The target is a Bacteroidota protein, a sensor of an ECF-type sigma factor: MNTNNSIRILILFLLTTTFFYGQNRPIRDKIKTLKVAFITERLSLTSEEAQVFWPIYNEHEDKIEAIKRKERREIRAKLMNFDELSEKQADALLNDLIALENEKHQLNVNFMEKMSKAITSKKTFLLIKAEEDFKKRLLKEMRDRRRSGG

The starting design is an 83-residue helical minibinder: FTIEEAAEDIYDFLDNDDEMDEDYKELLKDLAEDVLDSLEDGDDEEARAVANMLVAFADFFNMMGNIFLDALLDELDYALQNQ

Structure prediction before any mutation:
Amino acid sequence: MNTNNSIRILILFLLTTTFFYGQNRPIRDKIKTLKVAFITERLSLTSEEAQVFWPIYNEHEDKIEAIKRKERREIRAKLMNFDELSEKQADALLNDLIALENEKHQLNVNFMEKMSKAITSKKTFLLIKAEEDFKKRLLKEMRDRRRSGG
Amino acid sequence: FTIEEAAEDIYDFLDNDDEMDEDYKELLKDLAEDVLDSLEDGDDEEARAVANMLVAFADFFNMMGNIFLDALLDELDYALQNQ
């Protein structure tokens, strides 16, 4: 049994209990903490690899978040009034969306290239798998909470 | 729009979707339904907690690039900040 894993589970339990008793803690911070712990375990990063990995990973996450904010502000907010958009307005929004999708794609390509050089291509594939596996585990945890009454 | 209206729109969107992963779709629909049930029971604090969970998980999973669903989730997030 992994002692660090047991300590992490206990900490998450305490955080959940505090949140349950009316102290609001951002759910997003909880997800981020869980993701960091999960990726750290699954990739078995050396100390040297971790020192290069996390700055690259976190910078990429920040850039993707900036794209999400731009999409929200400039495109999705205007889709709230979709029926009022002229065809010309809809065309302009679509062009803006296509530009954002291209930018996001380039960020993802650049990320994979930088990461493969920092920690190897094999570990970059393990990261891709770990990201999918984390989503599945989080989905299972969410469904288990619903069965327990929320 | 209200928290109730946004949750209804999200539920209806998901109920009519046939492209999304079924486990993910079912989770989001169940969360939206719990928001509505909590509001009907007068438990506004529970409704807000579940709605925040719905927004956070949908944002994290970001599995689809369905921009209309994302706009509906933005509506819910806005209602949570302003009610």
């Amino acid at each position: 049994m992994n002692t660090n894993n047991s300590i992490r589970i206990l900490i998450l339990f305490l955080l959940t209990t505090t949140f349950f008793y009316g102290q609001n803690r951002p759910i997003r911070d909880k997800i981020k903490t869980l993701k960091v712990a999960f990726i750290t375990e699954r990739l078995s990063l050396t100390s040297e690899e971790a020192q290069v990995f996390w700055p690259i990973y976190n910078e990429h996450e920040d850039k993707i978040e900036a794209i999400k904010r731009k999409e929200r502000r400039e495109i999705r907010a205007k889709l709230m009034n979709f029926d009022e958009l002229s065809e010309k307005q809809a065309d302009a929004l679509l062009n803006d969306l296509i530009a954002l999708e291209n930018e996001k794609h380039q960020l993802n390509v650049n990320f994979m290239e930088k990461m493969s050089k920092a920690i190897t291509s094999k570990k970059t594939f393990l990261l891709i798998k770990a990201e999918e596996d984390f989503k599945k585990r989080l989905l299972k945890e969410m469904r288990d909470r619903r069965r327990s009454g929320g | 729009f209200t928290i109730e209206e946004a949750a209804e729109d999200i539920y209806d969107f998901l109920d009519n979707d046939d492209e999304m992963d079924e486990d993910y779709k079912e989770l989001l629909k169940d969360l939206a339904e719990d928001v509505l049930d909590s509001l009907e029971d007068g438990d506004d604090e529970e409704a807000r907690a579940v709605a925040n969970m719905l927004v956070a998980f949908a944002d994290f999973f970001n599995m689809m690039g369905n921009i209309f669903l994302d706009a509906l989730l933005d509506e819910l997030d806005y209602a949570l900040q302003n009610q």

The site is mostly helical. The target offers a hydrophobic patch, including Ile27, Ile31, Phe134, Leu138, Leu139 and Met142, among positive side chains such as Arg28, Lys135 and Arg146. The binder's second and third helices cover this area, while its fourth lies against the target's Arg72, Arg76 and Met80. Every structure and binding verdict here comes from prediction, with nothing measured.

Round 1 takes the starting design as the current lead and changes its Val55 to Leu. This third-helix valine only grazes the target's Arg28. The mutation loosens the predicted grip and is dropped. The variant has no reliable docked position, and so faint an original contact does little to explain why.

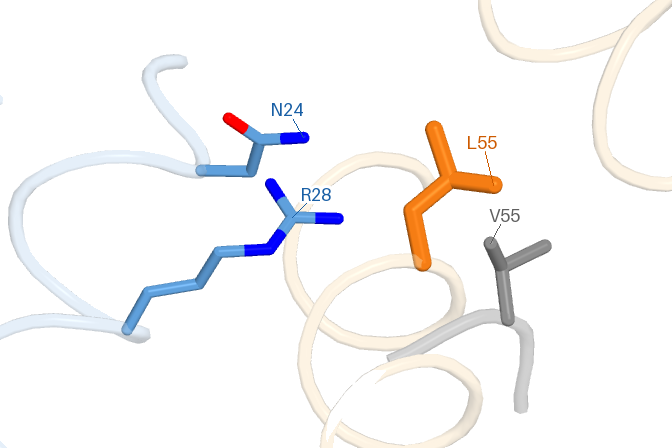
Val55 to Leu, with the old side chain in gray, the new one in orange and the target's Asn24 and Arg28 in blue. In every panel, a dashed line is a polar contact in that particular model; the discussion ignores those that don't recur across predictions.

Round 2 pairs Asn52 to Tyr with Asp59 to Glu on the third helix. Asn52 brushes the target's Ile27, while Asp59 forms salt bridges with its Arg28 and Lys68. The variant is predicted to be a worse binder than the current lead. Its placement is uncertain, and either the bulky ring or the longer acid could be responsible.

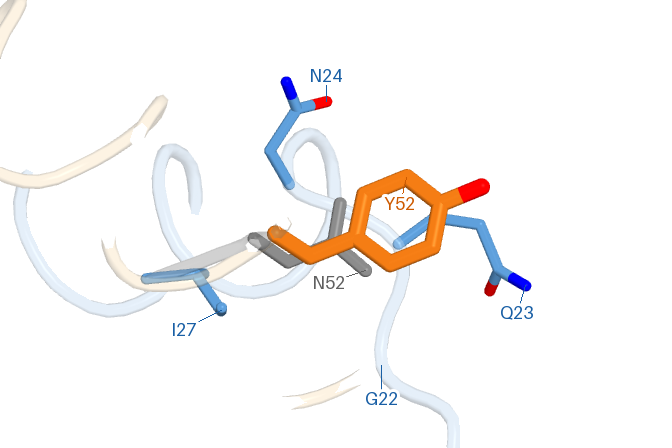
Asn52 to Tyr beside the target's Gly22, Gln23, Asn24 and Ile27.

Round 3 changes Phe1 to Gln at the binder's tip, where the ring rests on the target's Met80. This leaves predicted potency about the same, and the lead stays. Glutamine hardly reaches Met80, suggesting that this contact contributes little.

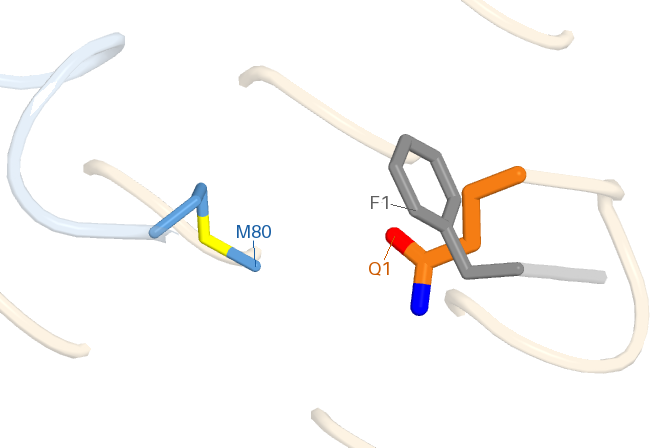
Phe1 to Gln near the target's Met80.

Round 4 tries Asp74 to Glu on the fourth helix, where the aspartate pairs with the target's Arg72 and Arg76. The predicted effect is a looser hold, with no dependable pose. Since the charge is preserved, the acid's reach probably matters.

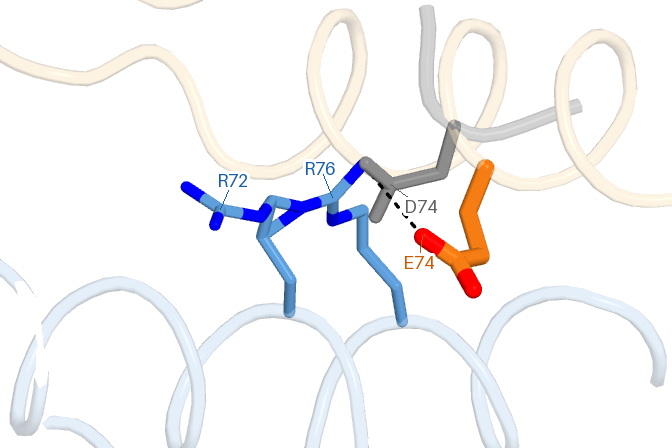
Asp74 to Glu with the target's Arg72 and Arg76.

Round 5 changes Phe60 to Asn. This third-helix ring nestles among the target's Ile31, Phe134, Lys135 and Leu138. The prediction is unfavorable, and no clear binding arrangement emerges. A small polar amide is likely a poor substitute in such greasy surroundings.

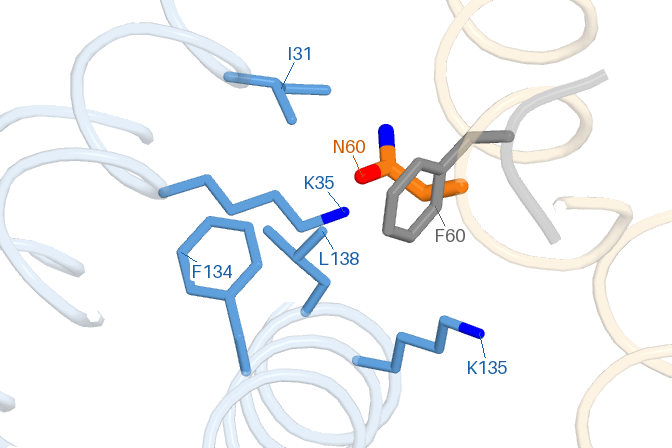
Phe60 to Asn among the target's Ile31, Phe134, Lys135 and Leu138.

Round 6 changes Phe68 to Leu, replacing a fourth-helix ring that leans on the target's Phe82. Putting this into the lead weakens its modelled grip and leaves the pose unresolved. Leucine is hydrophobic too, so the ring's size or shape may be what is missed.

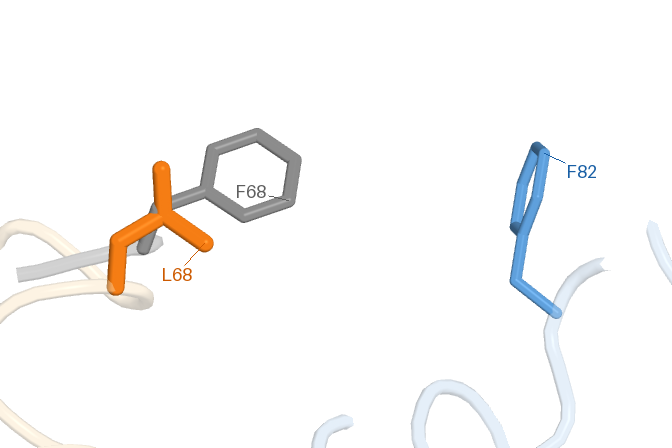
Phe68 to Leu next to the target's Phe82.

Round 7 tries Ala71 to Trp, one turn along, where the alanine sits against the target's Arg76 and Met80. The variant is expected to bind worse than the lead. It cannot be placed with confidence, plausibly because tryptophan needs far more room than a methyl group.

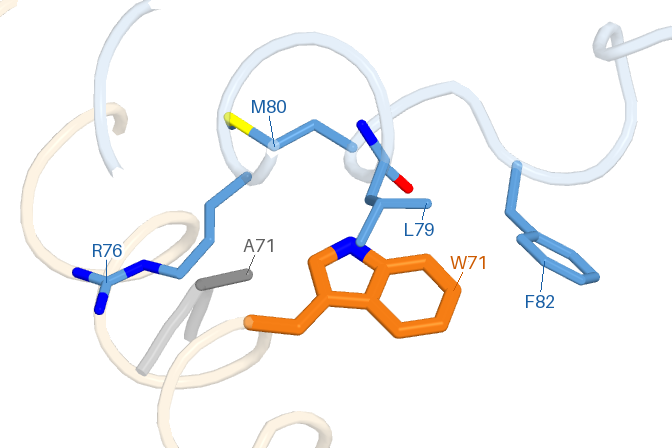
Ala71 to Trp with the target's Arg76, Leu79, Met80 and Phe82.

Round 8 combines Asp23 to Phe and Asp70 to Trp. On the second helix, Asp23 skims the target's Leu139 and Arg143. On the fourth, Asp70 forms a salt bridge with the target's Arg76 but also lies near its negative Glu71. Together the mutations lower predicted potency, so the starting design still leads. With no trustworthy pose, neither can be singled out, though trading two acids for large rings may suit this positive surface poorly.

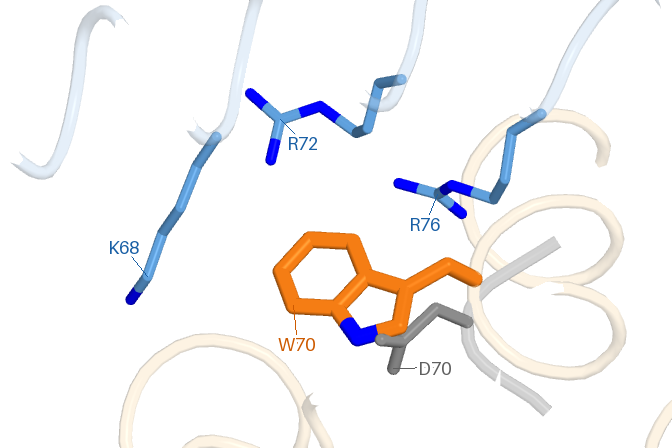
Asp70 to Trp near the target's Lys68, Arg72 and Arg76.

Round 9 makes Glu46 to Arg on the third helix and Met64 to Gln in the following loop. Neither original residue touches the target consistently. The computed hold is tighter, and the pair becomes part of the current lead.

Arg46 just reaches the target's Phe20, and Gln64 has no steady partner at this stage. Elsewhere, the binder's Tyr24 and Val55 settle onto the target's Leu139 and Asn24 respectively, while some contacts disappear, including that of binder Phe68 with target Phe82. The gain may reflect a shift in how the binder sits, but it cannot be assigned to either mutation.

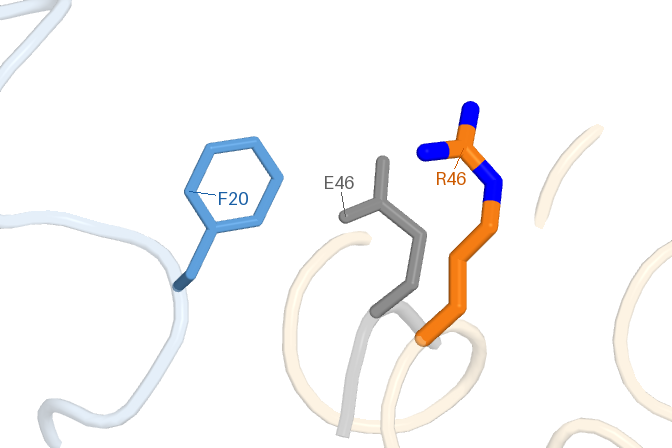
Glu46 to Arg beside the target's Phe20.

Round 10 changes Tyr24 to Glu, replacing the second-helix ring now lying on the target's Leu139. The prediction is favorable, and the mutation is kept. Glu24 still touches Leu139 and adds a salt bridge to the target's Lys135, while the binder's Asp30 gains one to Arg146. A flexible polar side chain may fit this charged border better than a bulky ring.

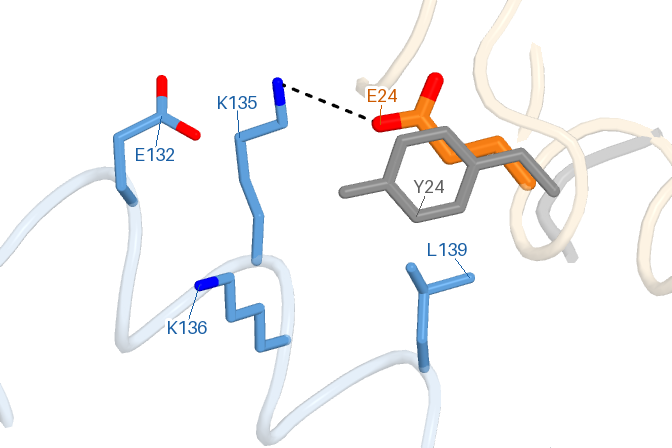
Tyr24 to Glu with the target's Glu132, Lys135, Lys136 and Leu139.

Round 11 pairs Asn52 to Val with Asp59 to Gly. In the current lead, Asn52 hydrogen-bonds to the target's Gly22 and Asn24, and Asp59 bridges its Arg28 and Arg72. Adding these mutations loosens the predicted grip drastically, and no convincing pose remains. Neither replacement can make those side-chain bonds, and glycine may also destabilize the helix, though the effects cannot be separated.

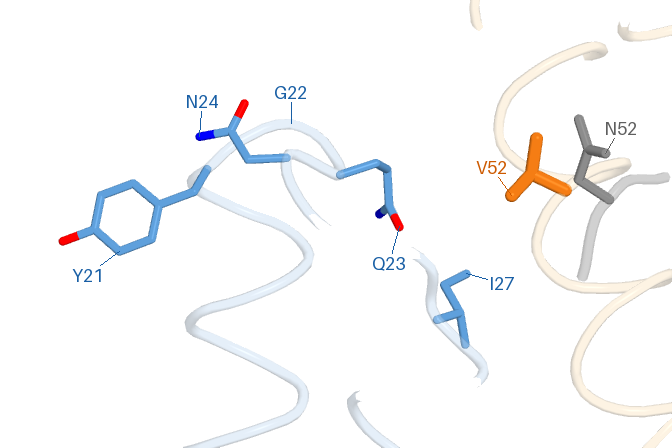
Asn52 to Val alongside the target's Gly22, Gln23, Asn24 and Ile27.

Round 12 changes Leu27 to Phe on the second helix, where leucine contacts the target's Leu139 and Met142. The variant is a better predicted binder and takes over as lead. The ring keeps both contacts and extends to the target's Arg143 and Arg146, while the binder's Phe57 picks up the target's Phe19 and Ile27. Arginine has a nonpolar stalk beneath its charge, so a broad ring can probably cover more useful surface here.

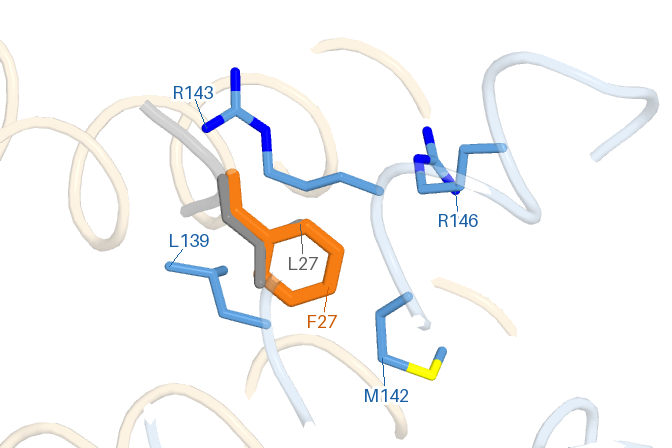
Leu27 to Phe against the target's Leu139, Met142, Arg143 and Arg146.

Round 13 changes that same ring, Phe27 to His. This makes the binder far less potent in the prediction, so phenylalanine stays. Histidine touches the target's Leu139 and hydrogen-bonds to its Arg143, but lets go of Met142 and Arg146. Since both leucine and phenylalanine reach Met142, hydrophobic coverage seems to count for more than a ring shape or an extra hydrogen bond.

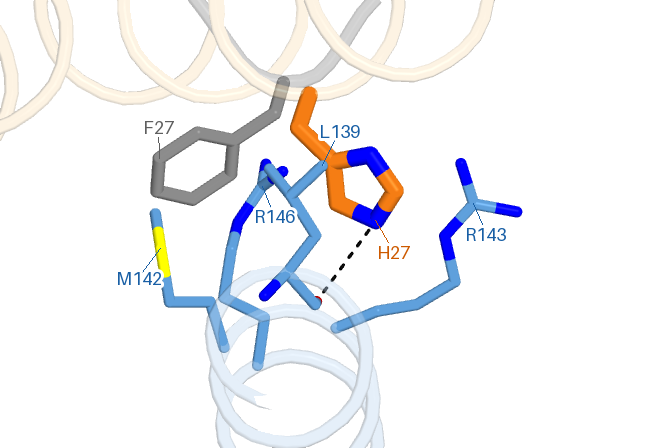
Phe27 to His against the target's Leu139, Met142, Arg143 and Arg146.

Round 14 tries Met63 to Gly in the loop between the third and fourth helices, where methionine makes only glancing contact with the target's Lys68. The modelled hold tightens, and glycine joins the lead. Gly63 makes a backbone hydrogen bond to Lys68. Glycine permits backbone angles that other residues resist, which may let the loop turn toward the lysine.

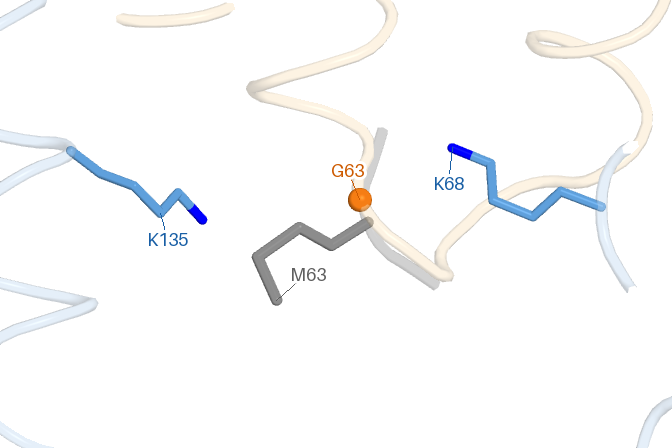
Met63 to Gly with the target's Lys68 and Lys135.

Round 15 changes Arg46 to Phe. The binder's arginine currently sits near a like charge, the target's Arg146. The swap is predicted to be unfavorable and is set aside. Phe46 does meet the target's Phe19, but the binder's Phe57 loses that same partner, and its Leu31 loses Arg146. The new contact may come at the expense of more useful ones.

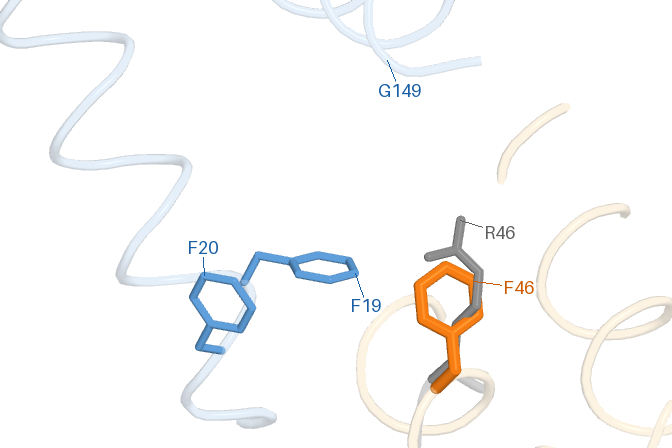
Arg46 to Phe near the target's Phe19, Phe20 and Gly149.

Round 16 changes Glu24 to Gln, neutralizing the acid paired with the target's Lys135. The predicted grip is essentially unchanged, and the lead keeps glutamate. Gln24 lacks the salt bridge and only brushes the target's Leu139. This suggests that the gain in round 10 owes more to replacing tyrosine than to adding a charge.

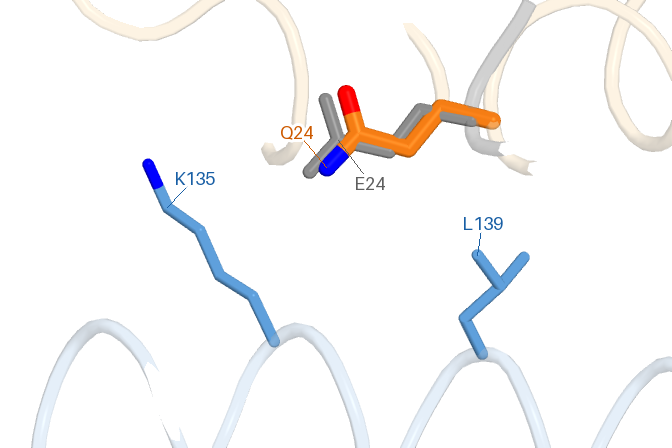
Glu24 to Gln beside the target's Lys135 and Leu139.

Round 17 tries Phe61 to Leu on the third helix, where the ring lies across the target's Lys135 and Leu139. The variant is predicted to bind about as well as the lead, which stays in place. Leucine retains only the Lys135 contact, so reaching Leu139 from here appears dispensable.

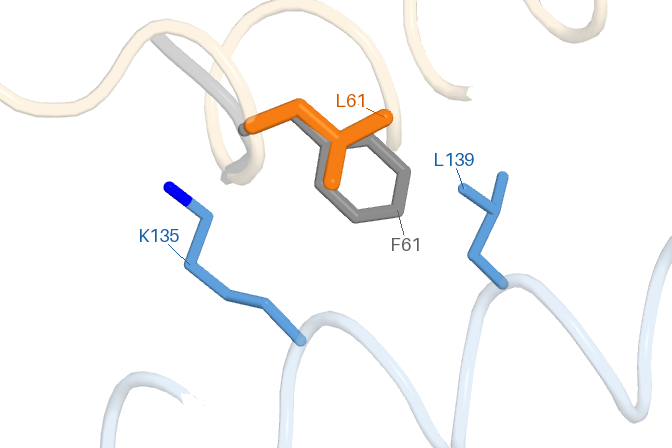
Phe61 to Leu with the target's Lys135 and Leu139.

Round 18 changes Val55 to Trp, where valine now rests against the target's Asn24. The mutation reduces expected potency and is not kept. Tryptophan reaches both Asn24 and Arg28, but the binder's Asp59 stops packing against Arg28, and its Phe57 loses the target's Phe19 and Ile27. With leucine also faring worse here, extra bulk may disturb the surrounding fit.

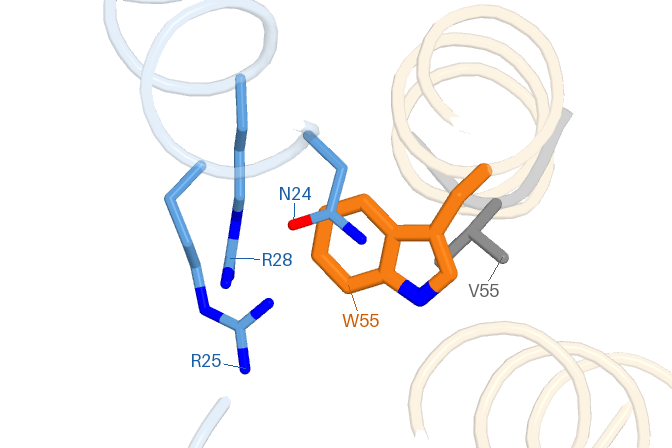
Val55 to Trp near the target's Asn24, Arg25 and Arg28.

Round 19 changes Phe60 to Arg, with the ring still seated among the target's Ile31, Phe134, Lys135 and Leu138. The computed hold is far looser, and the variant finds no credible pose. Burying a charge among hydrophobic residues is probably costly, which agrees with the poor showing of polar asparagine here.

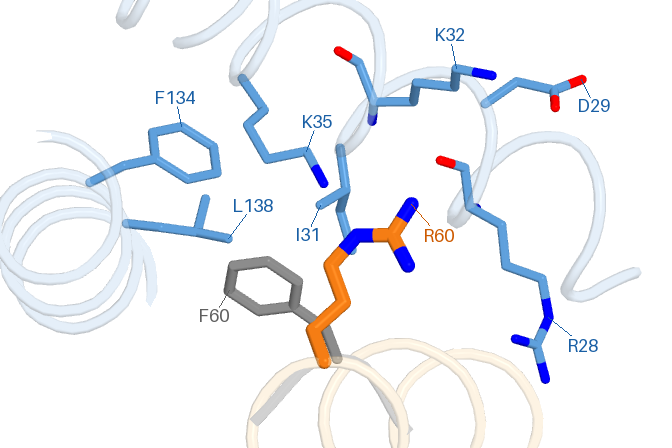
Phe60 to Arg, laid onto the earlier design's pose, among the target's Ile31, Lys35, Phe134 and Leu138.

The best design overall is the lead from round 14: FTIEEAAEDIYDFLDNDDEMDEDEKEFLKDLAEDVLDSLEDGDDERARAVANMLVAFADFFNGQGNIFLDALLDELDYALQNQ

It carries Tyr24 to Glu, Leu27 to Phe, Glu46 to Arg, Met63 to Gly and Met64 to Gln. Its interface is confidently modelled, and it is predicted to bind far better than the starting design.

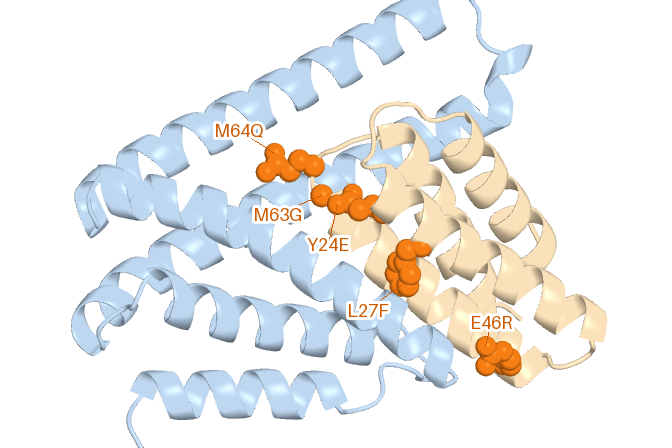
The final complex, with the target in pale blue, the binder in pale orange and side chains that differ from the start as orange spheres.

For this target, the predictions favor a hydrophobic center built on the binder's Phe27 and Phe60, which together cover the target's Ile31, Phe134, Leu138, Leu139 and Met142. The binder's Phe57 also packs widely there, though no mutation tests it. Its position 61 accepts phenylalanine or leucine.

Around that center, they favor polar partners for a positive rim. The binder's Asp30 and Asp34 pair with the target's Arg146, Asp59 with Arg28 and Lys68, and Asp74 with Arg76. Binder position 24 does comparably well with glutamate or glutamine. Asn52 and Asp59 look worth keeping, although they are only ever changed together, and the same caution applies to Arg46 and Gln64. In the binder's loop, glycine is favored at 63, and Gln64 ends up hydrogen-bonded to the target's Lys104 and Asn108.

The predictions argue against polar or charged side chains at binder positions 27 and 60, added bulk at 55 and 71, phenylalanine at 46, leucine at 68 and a longer acid at 74.